User: The target is a putative pre-16S rRNA nuclease from Candidatus Moranbacteria, possibly just one domain.

Target sequence: MEDKKNYLGIDWGATNIGVALAHSETGVALPLRTLPNDKNTVAILGDIIVSENIGTVVIGKPSYEHQEEKEHPGETLGKLLAEQFSIQVEYQNEMFTTKMAQANLLEQGIKHSSKNNDEEAARIILQEWLAKKES

Starting minibinder: PPLGNLSPREQMRIIKRQYRPAYRKVRREERRLMRELRRDPGNRGLQRKIRIHRMVMRRLLILIQ

Where is the site?

Advisor: The binder's first helix meets the target around N104, E120 and R123, while its second lies along target H23, E25, T26, V28, L30 and P31. All structures and outcomes here are computed, and none has been tested experimentally.

User: What does M55H+R59L do to the binder?

Advisor: The modelled interaction gets weaker. M55 only grazes target H23, but R59 rests against target L30 and hydrogen-bonds to the P31 backbone, which leucine's side chain cannot do. That loss may matter, though the variant cannot be placed reliably.

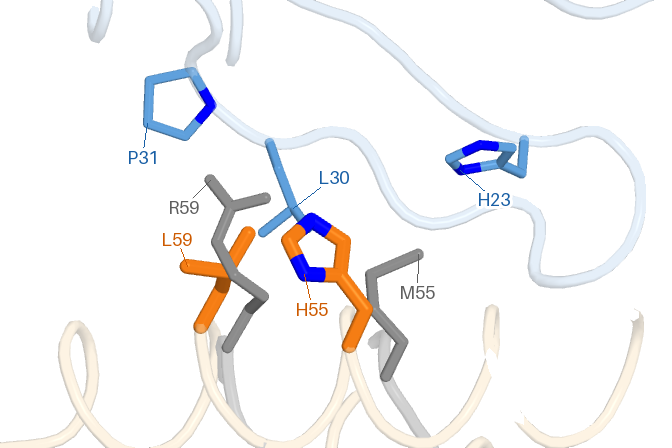
R59L+M55H near target H23, L30 and P31, with old side chains gray, new ones orange and target residues blue. Only one of the repeated predictions is pictured each time, with dashes for its possible hydrogen bonds; the discussion ignores those that don't recur across predictions.

User: And I15K+Q18N+R59F?

Advisor: This scores below the start, with an uncertain pose. The changes put a charge where I15 touches target N104, shorten the side chain bonding to target R123, and remove R59's hydrogen-bond donor. Any could contribute.

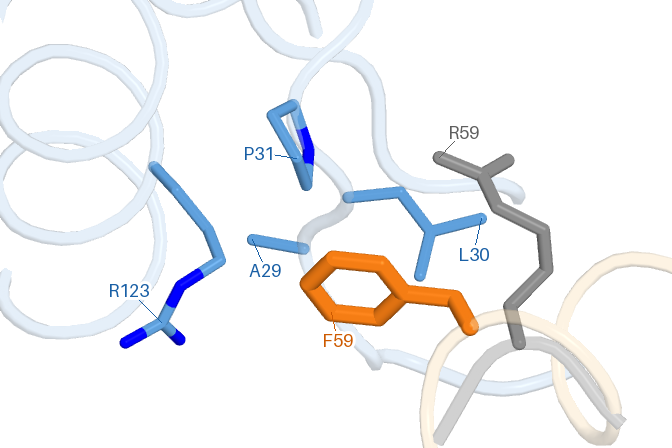
R59F with target A29, L30, P31 and R123.

User: What about R48N+L60Q?

Advisor: It is a much poorer predicted binder and has no dependable pose. Asparagine cannot keep R48's salt bridge with target E25, and polar glutamine probably suits target V28 and L30 less well than L60 does.

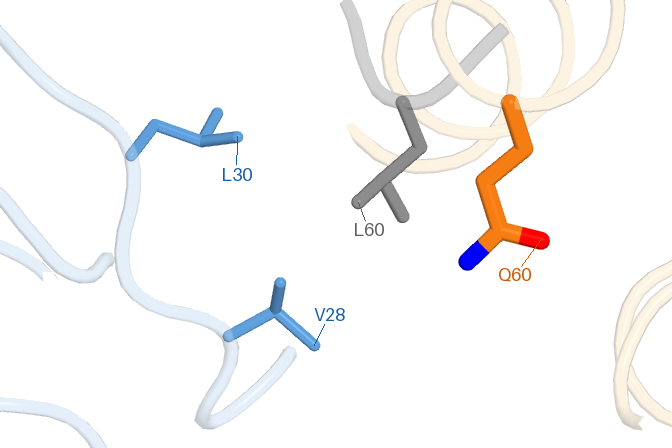
L60Q beside target V28 and L30.

User: How does Y19E+R59A fare?

Advisor: The predicted interaction weakens sharply. Y19 hydrogen-bonds to target E120 and R123 and leans against the latter. Glutamate might be repelled by E120, while alanine gives up R59's bond to the target backbone. The placement is too uncertain to check either idea.

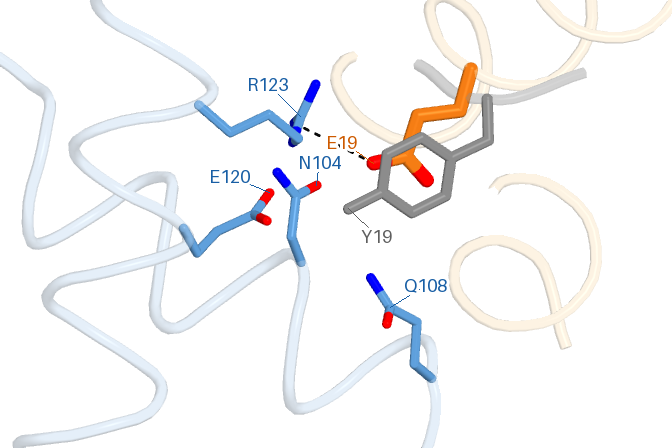
Y19E with target N104, Q108, E120 and R123.

User: What happens with I14V+H53R?

Advisor: The pair is predicted to be harmful. V14 loses a faint contact with target M100. R53 still touches target T26 and adds a salt bridge and backbone hydrogen bond to E25, while binder K25 bonds to T26's backbone. However, binder I52 leaves E25 and V56 leaves T26, so the new bonds may cost packing.

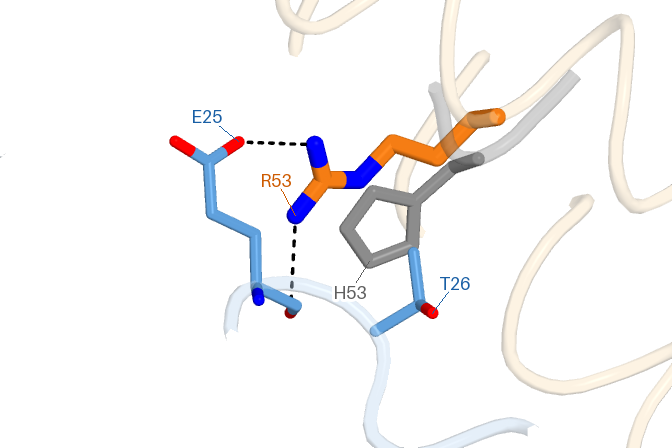
H53R beside target E25 and T26.

User: And Y19H+I52H?

Advisor: It scores far below the start, without a trustworthy pose. Histidine may be too short to reproduce Y19's bonds, and too polar to replace I52 against target H23 and E25.

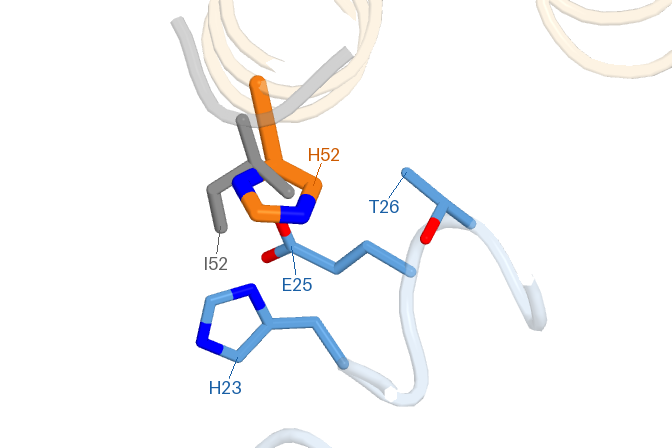
I52H with target H23, E25 and T26.

User: What about Q18E+Y19N+R48N?

Advisor: This is a poorer predicted binder. Glutamate could in principle pair with target R123, as Q18 does, but the variant also removes Y19's ring and R48's salt bridge to target E25. Its position is unresolved.

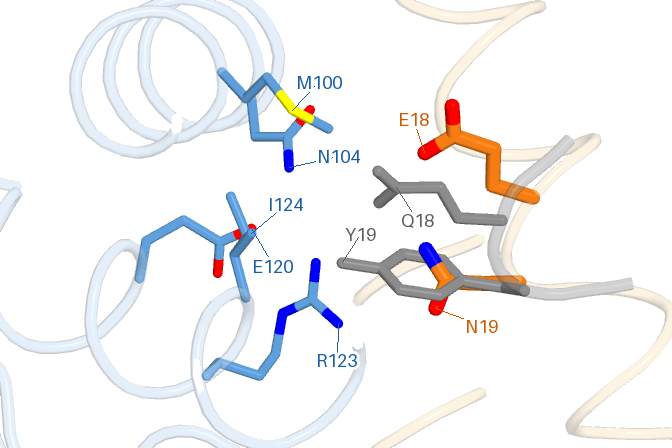
Q18E+Y19N with target M100, N104, E120, R123 and I124.

User: What does Q11E+R32E do?

Advisor: The modelled interaction gets stronger, making this the working design. Q11 only brushes target A103, whereas in the shifted pose E11 and binder L6 lie against target L105. Binder V26 meets target T26, and binder K25 bonds to its backbone. Position 32 has no stable contact either way, and neither change can be credited alone.

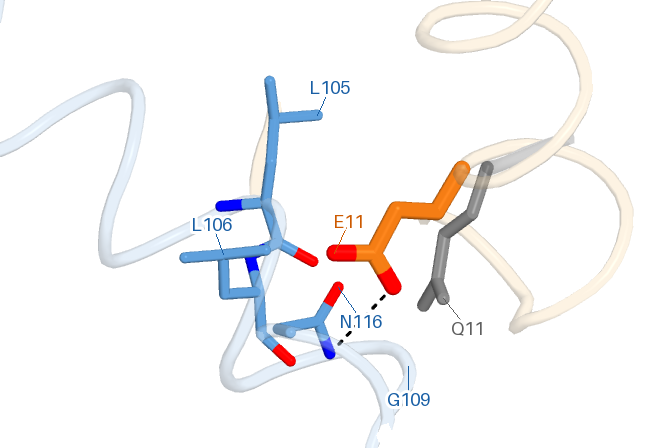
Q11E with target L105, L106, G109 and N116.

User: And P8L+Y19R on that design?

Advisor: It scores below the working design. Position 8 stays out of regular contact, and R19 merely skims target E120, losing tyrosine's bonds. As the binder moves, its K49 reaches target E25, but L6 and E11 leave target L105.

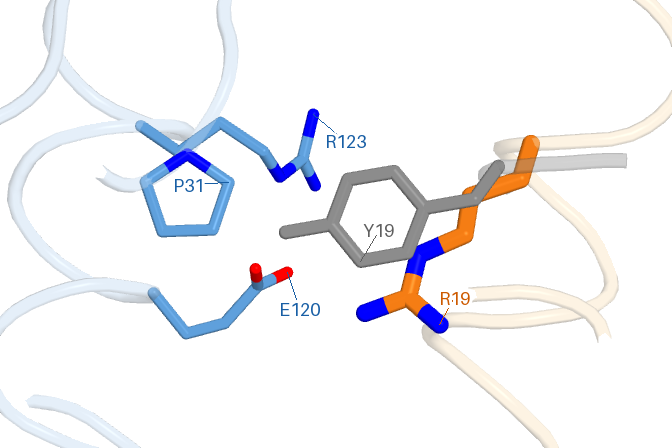
Y19R with target P31, E120 and R123.

User: How about L3M+H53F?

Advisor: These changes are predicted to be harmful. M3 loses L3's contact with target A101, while F53 keeps histidine's partners, target E25 and T26. The pose moves, bringing binder K49 to E25 but taking E11 off target L105 and V26 off T26. Those losses may explain the decline.

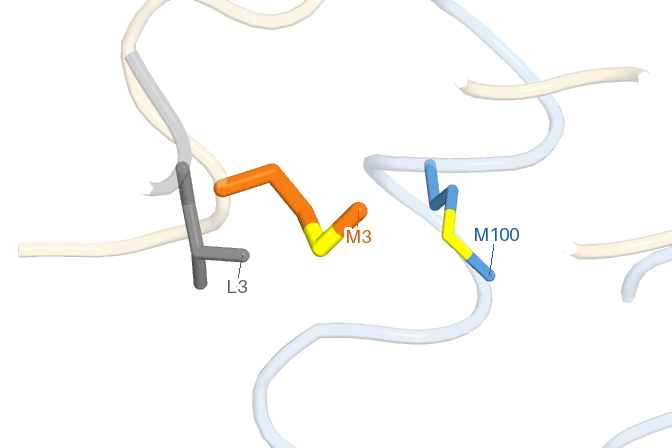
L3M near target M100.

User: What comes of I14V+V26I+L60M?

Advisor: The modelled interaction weakens. The larger I26 adds target V28 to its T26 contact, and binder L63 reaches target L30, but M60 keeps L30 while losing V28. In the shifted pose, binder positions 6, 11 and 14 all leave target L105, and Y19 loses its bond to target E120, plausibly outweighing the gains.

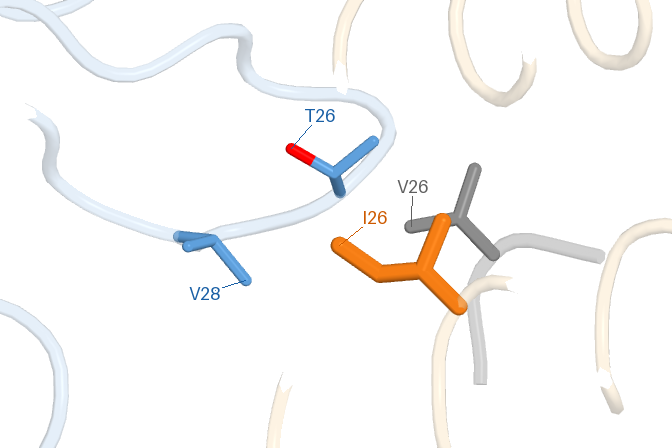
V26I beside target T26 and V28.

User: And N5M+P21V?

Advisor: This is a better predicted binder and becomes the working design. N5 only grazes target Q108, and neither new residue holds a contact. The pose shifts, with binder L6 and E11 leaving target L105 and L60 leaving target V28. The contacts do not explain the gain.

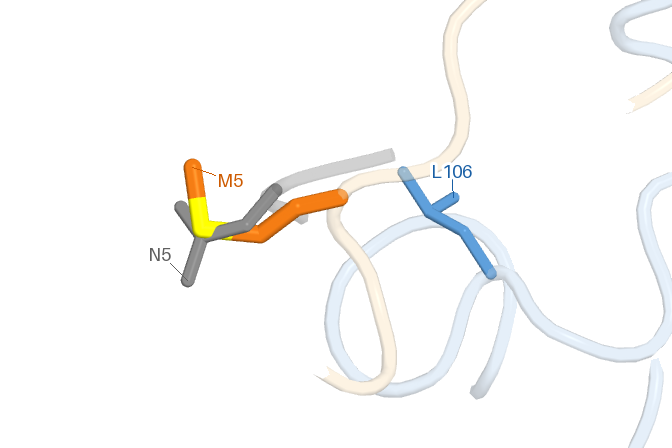
N5M near target L106.

User: What does S7P+E11Q+M12I do?

Advisor: It scores above the working design and replaces it. Position 7 makes no lasting contact, but position 11 moves from skimming target H112 and S113 to resting against M100. Unlike M12, I12 nestles against target L105 and I110, a hydrophobic match that may help. In the new pose, binder P8 meets target N104, and Y19 trades contact with target P31 for packing against E120.

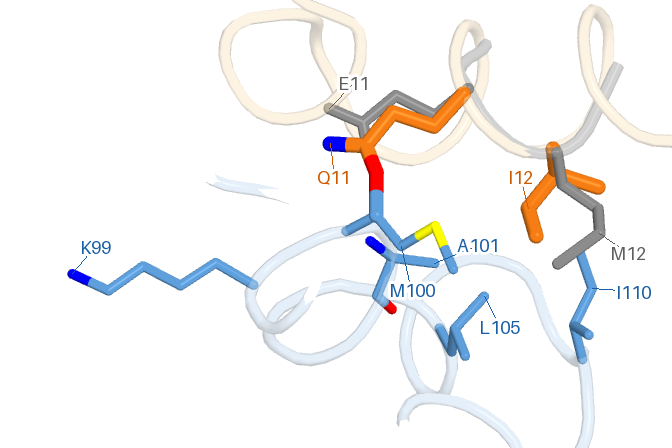
E11Q+M12I with target K99, M100, A101, L105 and I110.

User: How does R48Y+L60V compare?

Advisor: Predicted binding gets weaker. R48 bridges to target D3 and E25, whereas neutral tyrosine just brushes E25. The shorter V60 hardly reaches target V28 and L30, which L60 covers. Binder K49 gains contact with E25, apparently too little to compensate.

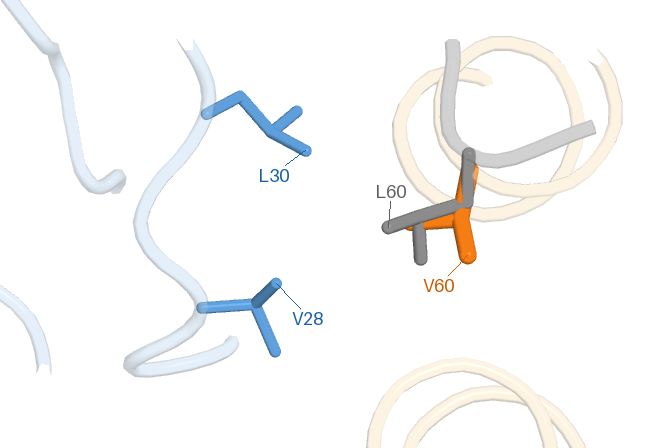
L60V beside target V28 and L30.

User: And G4M+V56L?

Advisor: The pair is predicted to be very harmful, leaving no reliable pose. V56 fits against target T26, V28 and L30, where leucine may be too bulky. G4 has no consistent contact, but replacing glycine could also alter the binder's loop.

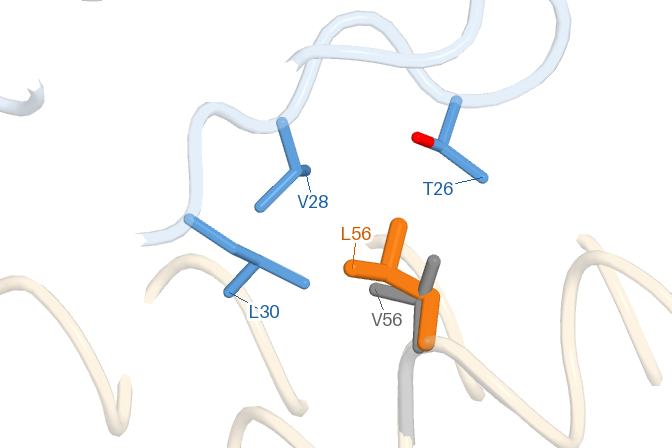
V56L with target T26, V28 and L30.

User: What about R9V+Y19R+R59A?

Advisor: It scores far below the working design. V9 keeps only a trace of R9's contact with target Q108. R19 forms a salt bridge with target E120 but sits near the like-charged R123, which may repel it. A59 still touches target L30 but loses the bond to P31's backbone.

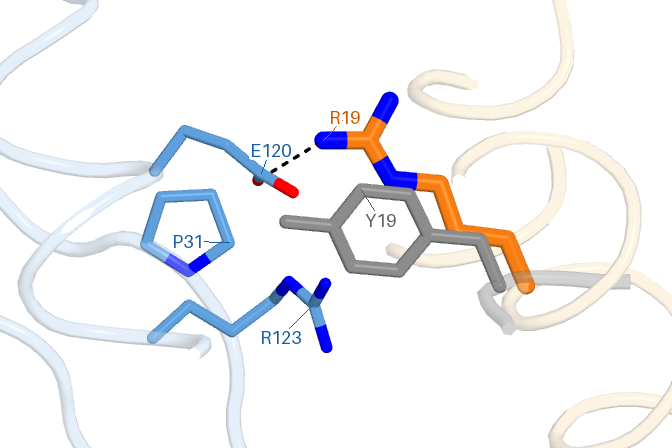
Y19R with target P31, E120 and R123.

User: Which design is best overall?

Advisor: The one carrying N5M+S7P+M12I+P21V+R32E, with position 11 back to glutamine. It is a far better predicted binder than the start, with a confidently modelled interface.

Its sequence is: PPLGMLPPREQIRIIKRQYRVAYRKVRREERELMRELRRDPGNRGLQRKIRIHRMVMRRLLILIQ

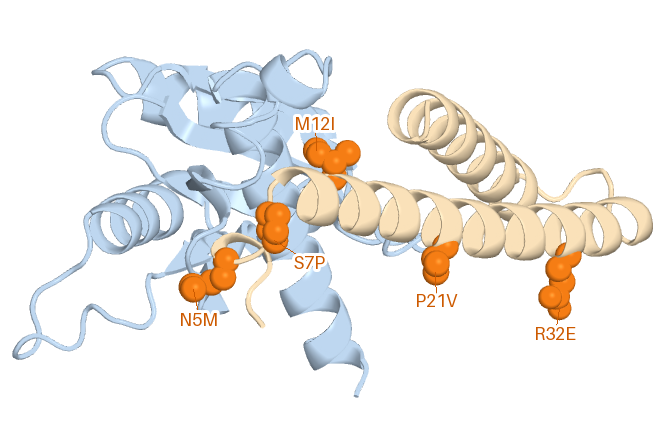
The whole final complex, with the target pale blue, the binder pale orange and side chains that differ from the start as orange spheres.

User: What does this target want from a binder?

Advisor: On the first helix, the predictions favor tyrosine at 19, bonding to both target E120 and R123, with Q18 also engaging R123. They favor hydrophobic I12 against target L105 and I110, and Q11 and I15 against M100.

On the second helix, they favor a positive R48 for target D3 and E25, with I52 and H53 lying against E25 and its neighbors. Compact V56 and the longer L60 cover target V28 and L30, and R59 donates a hydrogen bond to the P31 backbone.

Because changes always come in groups, individual preferences are inferences. Still, the predictions argue against replacing Y19, removing the charge at 48 or the donor at 59, enlarging V56, or making position 60 shorter or polar. A new salt bridge is no guarantee of better predicted binding when existing contacts are lost along with it.